# A nanobody interface on a bacterial YdhG-like protein

The target is a bacterial protein containing a YdhG-like domain, and the chain studied here may be just one domain of it.

Target sequence: MEIEEFIESFDGNQREVIQIIHNLMIEIPGIDPKIRFKVPFYYRKTWVCYMNPIKGNAVELCFVRAKELDYSKKYLTFGKRVQVGGIMMTKPDKIDLPLIGLIVEEALALDESTPYTFKKKR

The site is a surface of strands and loops that mixes aromatic and basic side chains. The binder is a nanobody (VHH) of 116 residues.

Starting binder sequence: QVQLVESGGGLVQPGGRLRLSCAASGFTSGILFMQWYRQSPGTERELVAAILVDVGKTDYGDSVKGRFTISRDNAKTTVYLEMNSLKPEDTATYYCSAIQGSTNYWGRGTQVTVSS

This is the structural model for those sequences.
Amino acid sequence: MEIEEFIESFDGNQREVIQIIHNLMIEIPGIDPKIRFKVPFYYRKTWVCYMNPIKGNAVELCFVRAKELDYSKKYLTFGKRVQVGGIMMTKPDKIDLPLIGLIVEEALALDESTPYTFKKKR
Amino acid sequence: QVQLVESGGGLVQPGGRLRLSCAASGFTSGILFMQWYRQSPGTERELVAAILVDVGKTDYGDSVKGRFTISRDNAKTTVYLEMNSLKPEDTATYYCSAIQGSTNYWGRGTQVTVSS
Repeated sequence: MEIEEFIESFDGNQREVIQIIHNLMIEIPGIDPKIRFKVPFYYRKTWVCYMNPIKGNAVELCFVRAKELDYSKKYLTFGKRVQVGGIMMTKPDKIDLPLIGLIVEEALALDESTPYTFKKKR
Repeated sequence: QVQLVESGGGLVQPGGRLRLSCAASGFTSGILFMQWYRQSPGTERELVAAILVDVGKTDYGDSVKGRFTISRDNAKTTVYLEMNSLKPEDTATYYCSAIQGSTNYWGRGTQVTVSS
């Protein structure tokens, strides 16, 4: 399934929100969108974020390393999740794009600076 | 030290079932994905199942959909592979993999043999 087919499978506010966020993400140099776990993931050096459509006409933008986002994690909801935190979007004209941009910028900086843990063969 | 330890492999007849376990230890930050791969002699490693550990989202290879189930424990440091309706073509070494950041770690594997 391609991302375009994923977007077209939704209607109304969900479709518009997904399209807006997708358009924001693909303008970032080096971002590679992929369908994983049946939702759109955004990848640069590693996995950065994904969109999770919610029953009842909402979309959550989820950051896979949200716990490590020292500035942005206060704007993200974790619930029972330990590392993944998200921001809920329902109406396309109410999306806080400046805030989302700041969160994405921090997530990309974290992705770039991630220390590698060398795997030891056993 | 980072360590992935698979267990639960063995010899089983066609139609049988097994449960594999993969225990993760020594990771300094949270594990993003855990995965099961398998490999038969003379073939490439094949993705069997994956789980986004923190949220429990799962994905499966086409050849095992409906027969295999990946899950995790409450501490999110062990994943399981429940294998049902086993077939001779499921015979392989099964490897656990964990992704932390951009690094993919592998276990040593556990042998599953399905034979009459």

Numbering is sequential along each chain and follows no antibody scheme. Nothing has been assayed: the structures and all effects on binding are computed predictions. Each step makes one or two replacements in the parent sequence, the best design up to that point, and is compared with it.

## The hydrophobic face of CDR1 and CDR2

The first step, V55F, replaces a CDR2 valine resting against target Arg81 and Val84. Placed in the parent sequence, it shifts predicted binding very unfavorably. The phenylalanine leaves both partners for target Asn52, and binder Asp54 loses its packing with target Val82. The ring is probably too bulky for the valine's niche.

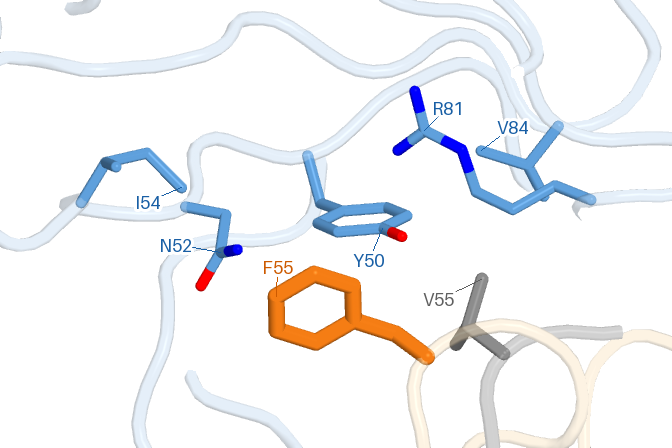
V55F near target Asn52, Arg81 and Val84, with the old side chain gray, the new one orange and target residues blue. The close-ups each come from a single predicted structure, whose polar contacts are dashed; the text follows the consensus of the predictions, so the two can differ.

L52F changes a CDR2 leucine that contacts target Phe37 and Tyr50. Against the parent sequence, the predicted advantage goes to the variant, which is carried forward. Phe52 keeps both contacts and adds target Phe41 and Val84. As the pose adjusts, binder Phe33 reaches target Arg36, and binder Asp59 forms a salt bridge with target Lys38. A broad, flat ring seems to fill this aromatic patch more completely than leucine does.

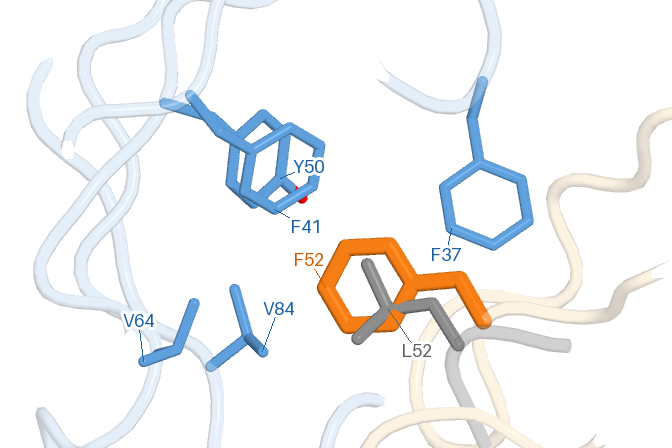
L52F among target Phe37, Phe41, Tyr50 and Val84.

S29T + F33Y alters CDR1, where Ser29 has no steady contact and Phe33 lies against target Arg36, Phe37, Phe41 and Trp47. As a result, predicted affinity decreases sharply. Thr29 only grazes the target, Tyr33 retains just Phe37 and Trp47, and the hydrogen bond from binder Gln35 to target Arg36 disappears. The added hydroxyl may fit poorly among the rings, although the two replacements cannot be separated.

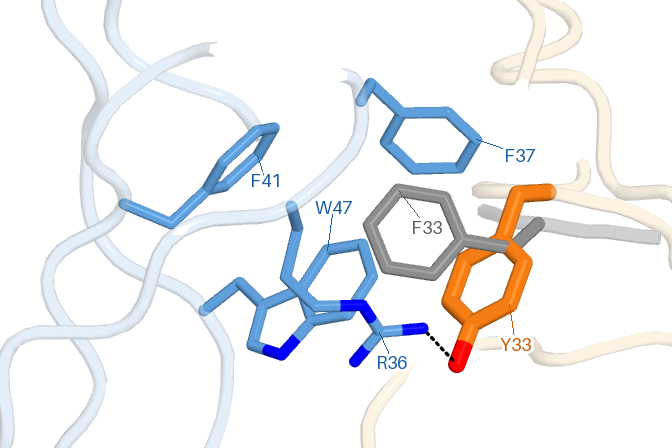
F33Y with target Arg36, Phe37, Phe41 and Trp47.

F33L + S102R changes the same phenylalanine along with a CDR3 serine that brushes target Tyr43, Lys45 and Thr46. The variant's modelled grip loosens greatly. Arg102 lies against target Thr46, Thr114 and Tyr116, but Leu33 loses Arg36 and Phe41, the pose moves, and the salt bridge to target Lys38 breaks. Either leucine's shorter reach or the arginine's bulk and charge could be responsible.

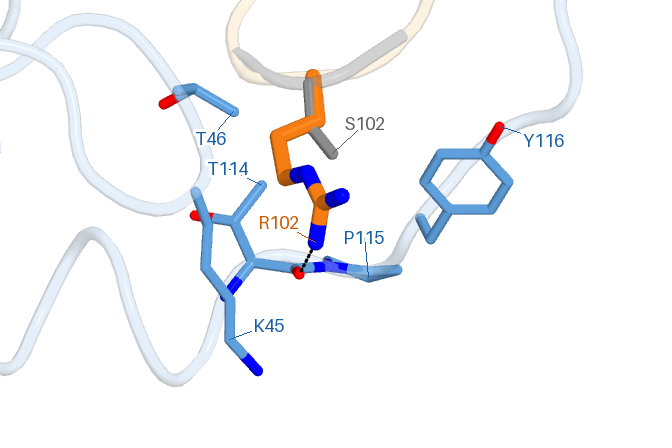
S102R near target Thr46, Thr114 and Tyr116, with the old binder laid onto the new pose.

A50L enlarges a CDR2 alanine that sits against target Phe37. Relative to the parent sequence, predicted binding deteriorates. Leu50 adds target Phe118, but the binder shifts: its Leu32 trades target Trp47 for Arg65, Gln83 and Tyr116, and its Phe33 loses target Arg36 and Phe41. The larger side chain appears to push CDR1 off the aromatic patch, a loss the new contacts do not repay.

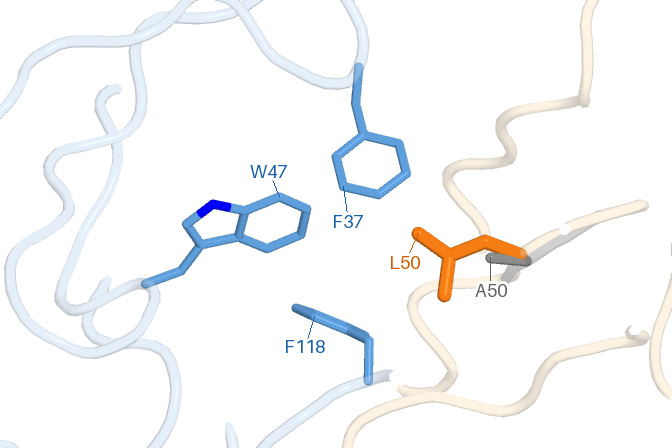
A50L with target Phe37, Trp47 and Phe118, the old binder laid onto the new pose.

## The polar contacts of CDR2

D54S + K57R changes two polar residues of the binder. Asp54 nestles against the target's Arg81 to Val84 segment and hydrogen bonds to the backbone of Val82, Gln83 and Val84, while Lys57 lies along target Phe37 and hydrogen bonds to target Asn52. In the parent sequence, the pair shifts predicted binding strongly for the worse. Arg57 preserves the lysine's contacts, whereas Ser54 loses the hydrogen bonds and binder Val55 parts from target Val84. Suspicion falls on the serine, since a short hydroxyl cannot readily stand in for a carboxylate accepting bonds from backbone amides.

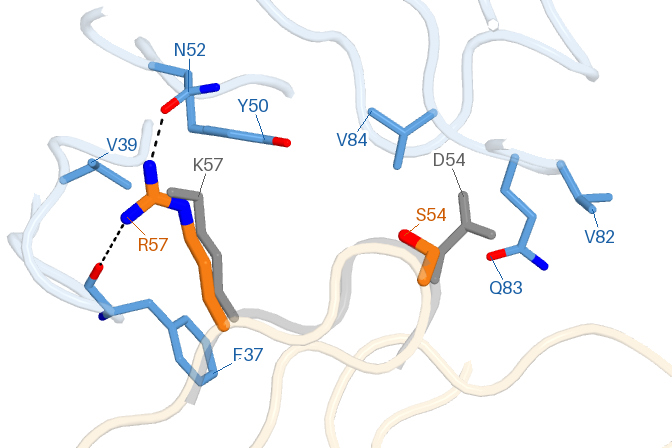
D54S + K57R with target Phe37, Asn52, Val82, Gln83 and Val84.

K57G removes the side chain that links target Phe37 and Asn52. The computed comparison favors the parent sequence by a wide margin. Gly57 scarcely reaches Phe37 and the pose changes, with binder Leu32 leaving target Trp47, binder Phe33 leaving target Arg36, and binder Asp59 switching its salt bridge from Lys38 to Arg36. The lysine's long stem and polar tip probably help hold the binder in register.

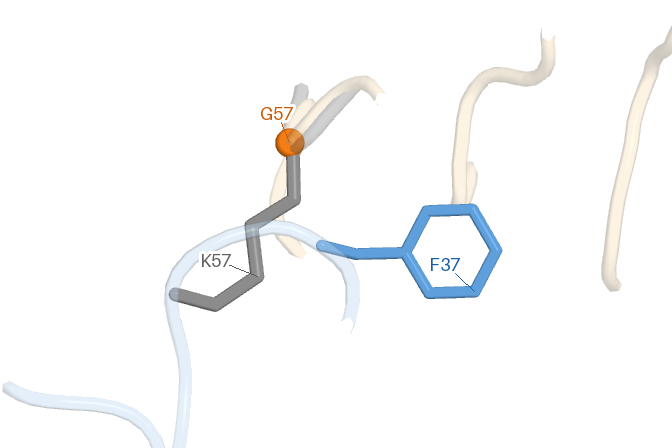
K57G beside target Phe37, with the old binder laid onto the new pose.

K57R next replaces that lysine on its own, at the same contacts with target Phe37 and Asn52. Predicted affinity holds about level, and the parent sequence keeps its lysine. Arginine reproduces both interactions and adds a hydrogen bond to the Phe37 backbone, without evident benefit. Either long, basic residue seems to serve, which points to D54S as the main cost in the earlier pair.

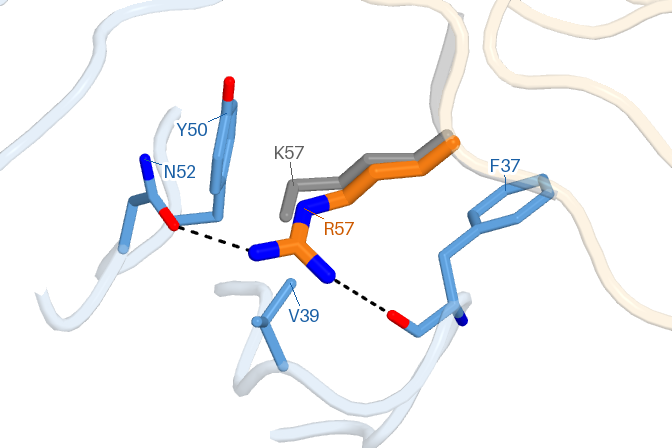
K57R with target Phe37, Val39, Tyr50 and Asn52.

D54I + S102T replaces the aspartate bonded to the target's Val82 to Val84 backbone and the serine at the edge of target Thr46. The predicted grip loosens severely. The variant cannot be placed reliably on the target, so no new contacts can be described. Isoleucine's side chain cannot hydrogen bond, making it the likelier cause, though the threonine is not tested separately.

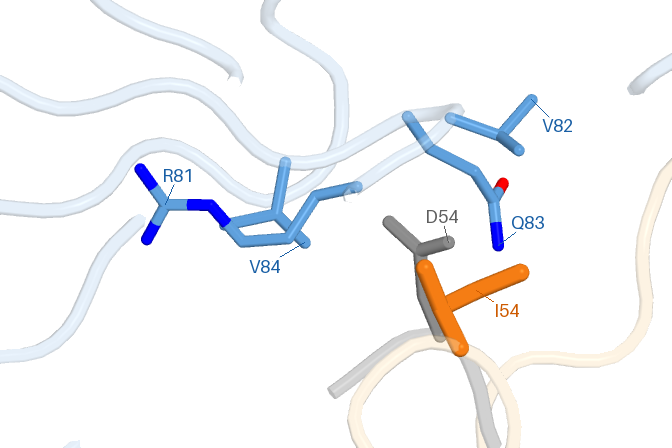
D54I near target Arg81 to Val84, with the variant laid onto the earlier pose.

F33Y + D54Y puts tyrosine at both the binder's contact with target Phe37 and Trp47 and its contact with the Val82 to Val84 backbone. Computed binding deteriorates greatly relative to the parent sequence. Again, no dependable binding geometry emerges. Tyrosine is probably too long to mimic aspartate, but the change at position 33 may also contribute.

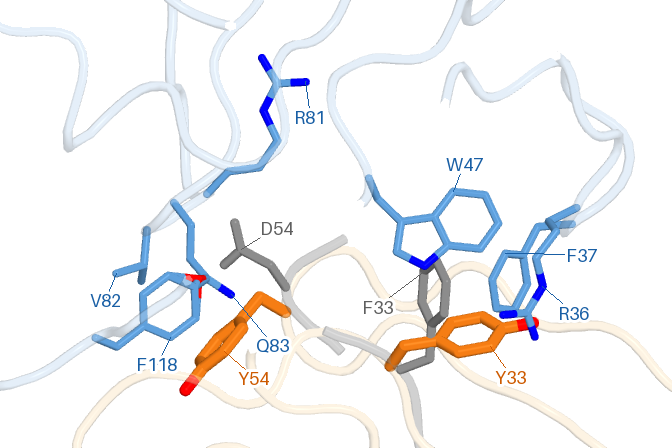
F33Y + D54Y near target Phe37, Trp47, Val82 and Gln83, with the variant laid onto the earlier pose.

## The aromatic patch and its margins

L32E + F52G changes a CDR1 leucine touching target Trp47 and Val64, and the CDR2 ring touching target Phe37, Phe41, Tyr50 and Val84. Introduced into the parent sequence, it moves predicted binding far in the unfavorable direction. Glu32 keeps only Trp47, and Gly52 merely skims Phe37. In the altered pose, binder Val55 and Lys57 meet target Tyr50, while binder Asp54 and Val55 lose target Arg81. Emptying the patch and placing a charge against a nonpolar surface are both plausible costs.

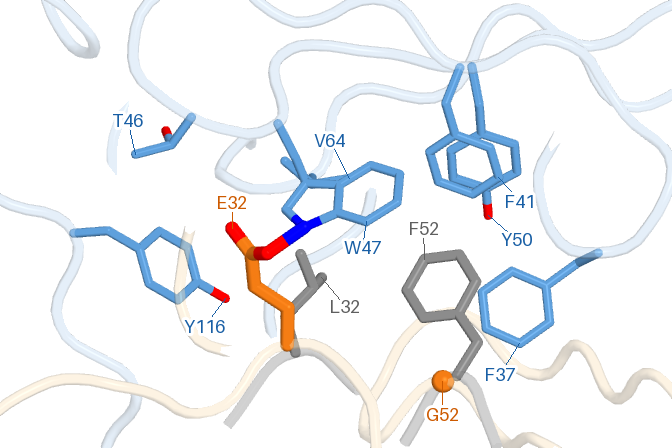
L32E + F52G with target Phe37, Phe41, Trp47, Tyr50 and Val64.

D59M replaces the CDR2 aspartate that touches target Phe37 and pairs with target Lys38. The parent sequence has a large predicted advantage. The variant's position on the target is uncertain. Methionine could in principle lie against Phe37, but it offers the lysine no countercharge.

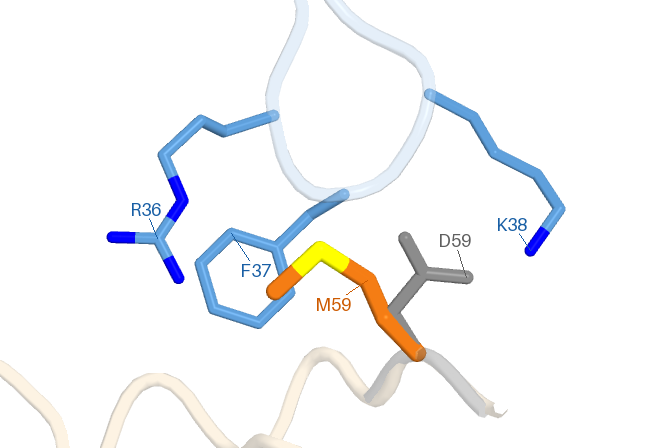
D59M near target Arg36, Phe37 and Lys38, with the variant laid onto the earlier pose.

D59F puts a ring in place of the same aspartate, beside target Phe37 and Lys38. Expected affinity decreases steeply as a result. No trustworthy arrangement of the complex is found, so there is no sign that an aromatic neighbor for Phe37 can substitute for the acid.

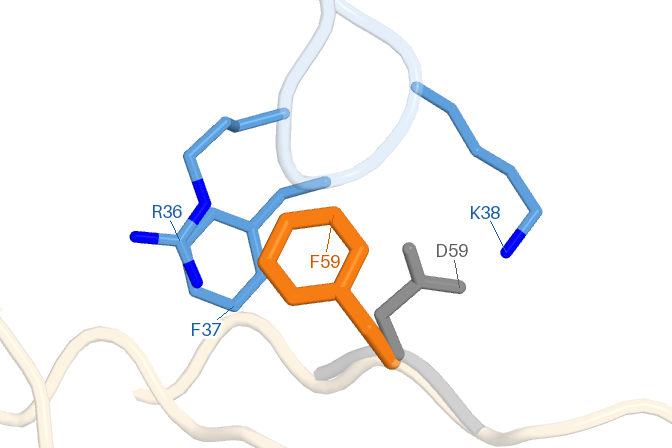
D59F near target Arg36, Phe37 and Lys38, with the variant laid onto the earlier pose.

D59L exchanges that partner of target Phe37 and Lys38 for a nonpolar residue closer to it in shape. The modelled grip loosens drastically, and the pose is once more unresolved. With hydrophobic side chains of such different shapes all faring poorly, the likeliest explanation is that this basic margin favors a negative, or at least polar, group.

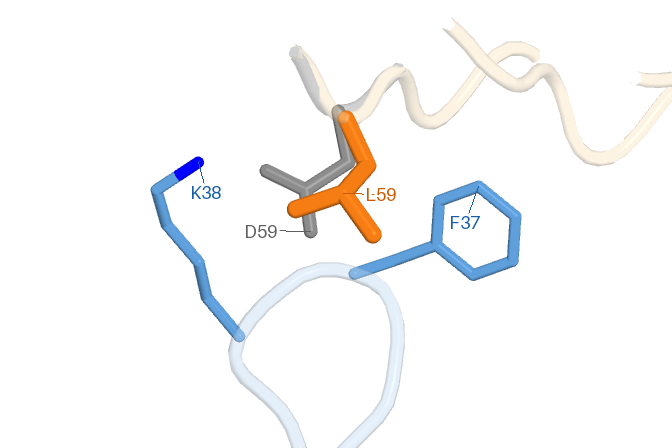
D59L near target Phe37 and Lys38, with the variant laid onto the earlier pose.

G101L adds a side chain in CDR3, where glycine makes glancing contact with target Thr46, Trp47 and Tyr116. Predicted binding persists essentially unchanged, and the replacement is not kept. Leu101 reaches target Arg65, while binder Val55 loses target Arg81. The position seems to have room for leucine without profiting from it.

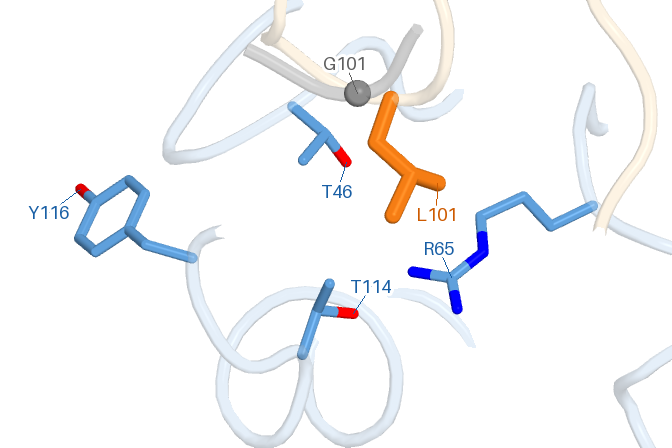
G101L with target Thr46, Arg65, Thr114 and Tyr116.

F52T shrinks the binder's ring amid target Phe37, Phe41, Tyr50 and Val84. Placed in the parent sequence, it causes a large unfavorable shift in predicted binding. Thr52 retains only Phe37, and both the Gln35 hydrogen bond to target Arg36 and the Asp59 salt bridge to target Lys38 are lost. Taken with the leucine and glycine variants, this suggests that nonpolar bulk here both fills the patch and positions the surrounding polar contacts.

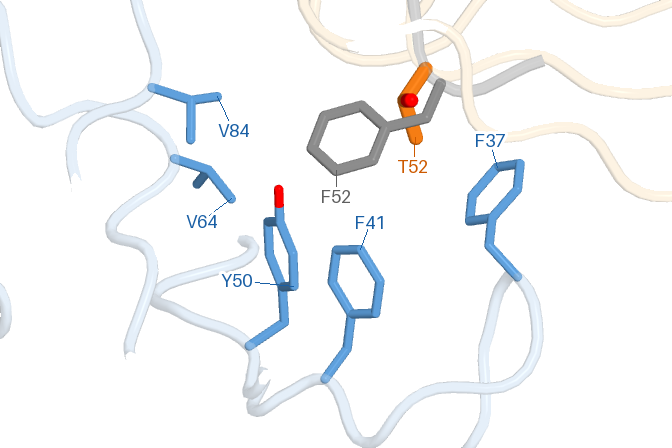
F52T among target Phe37, Phe41, Tyr50 and Val84.

## CDR1 and its neighbors

G30F + I99V changes a CDR1 glycine that just reaches target Gln83 and a CDR3 isoleucine in light contact with target Arg36 and Trp47. The predicted advantage lies with the variant, which becomes the parent sequence. Phe30 settles against Gln83, while Val99 only brushes Trp47. The added surface against the glutamine is a plausible source of the gain, but trimming position 99 may matter too.

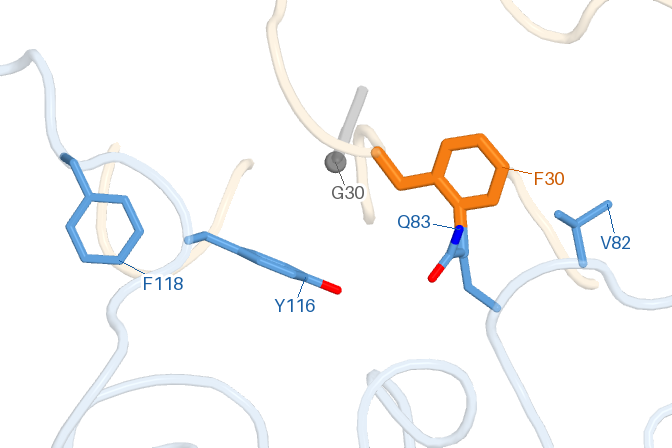
G30F with target Val82, Gln83, Tyr116 and Phe118.

F30G + V55T removes the ring from target Gln83 and replaces the valine against target Arg81 and Val84. In consequence, predicted affinity decreases. Gly30 and Thr55 make only faint contacts, although binder Ile31 gains a backbone hydrogen bond to target Gln83 and binder Asp59 bonds to the backbone of target Phe37. These bonds apparently do not make up for the lost packing, and the cost cannot be assigned to either replacement alone.

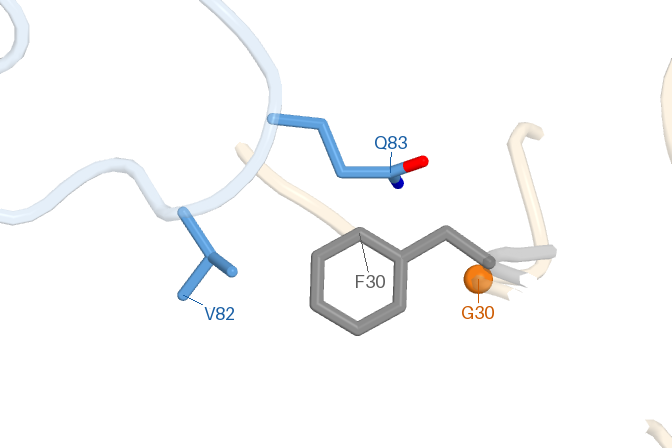
F30G beside target Val82 and Gln83.

F33L + I51V changes the binder's ring against target Arg36, Phe37, Phe41 and Trp47, together with a CDR2 isoleucine at the fringe of Phe37. The variant's predicted grip loosens greatly. Val51 remains as peripheral as the isoleucine, while Leu33 again loses Arg36 and Phe41, and binder Gln35 loses its bond to Arg36. The recurring pattern implicates position 33, although it is never changed alone.

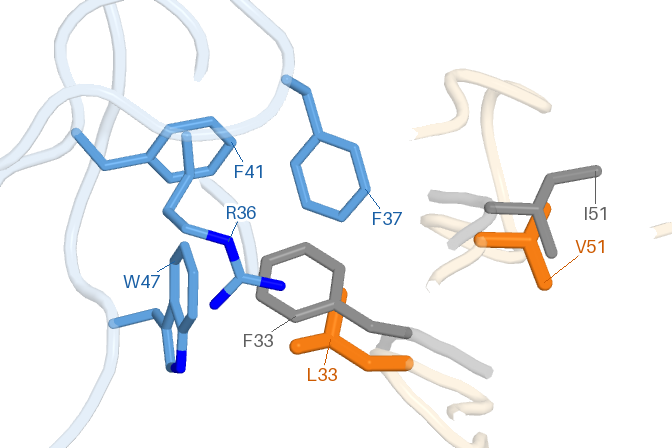
F33L + I51V with target Arg36, Phe37, Phe41 and Trp47.

## What the target wants from a binder

The best design carries G30F + L52F + I99V. It is predicted to bind far better than the starting nanobody, and its interface is modelled with confidence.

Final binder sequence: QVQLVESGGGLVQPGGRLRLSCAASGFTSFILFMQWYRQSPGTERELVAAIFVDVGKTDYGDSVKGRFTISRDNAKTTVYLEMNSLKPEDTATYYCSAVQGSTNYWGRGTQVTVSS

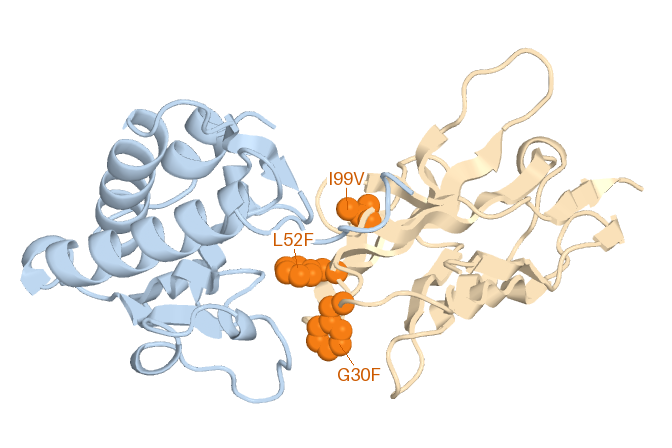
The final complex, with the target pale blue, the binder pale orange and the side chains that differ from the start as orange spheres.

The predictions favor a nonpolar center built around target Phe37, Phe41, Trp47 and Tyr50. Phenylalanine is the best residue tried at binder position 52, and it also appears preferred at 33, where leucine and tyrosine cover less of the patch. Binder Leu32 adjoins these rings, covering target Trp47 and Val64. Binder positions 50 and 55 do best with the compact alanine and valine.

Around this center, the predictions favor specific polar partners: binder Asp54 for the target's Val82 to Val84 backbone, lysine or arginine at 57 for target Phe37 and Asn52, and Asp59 for target Lys38. Binder Gln35 adds a hydrogen bond to target Arg36. At the periphery, binder Phe30 against target Gln83 is favored in combination with Val99, while leucine at 101 makes little difference.

The changes to avoid, on these predictions, are shrinking position 52, stripping the side chain from 57, crowding 50 or 55, and giving up either aspartate for a hydrophobic residue. New contacts are a poor guide when they displace those that already seat the binder on the aromatic patch.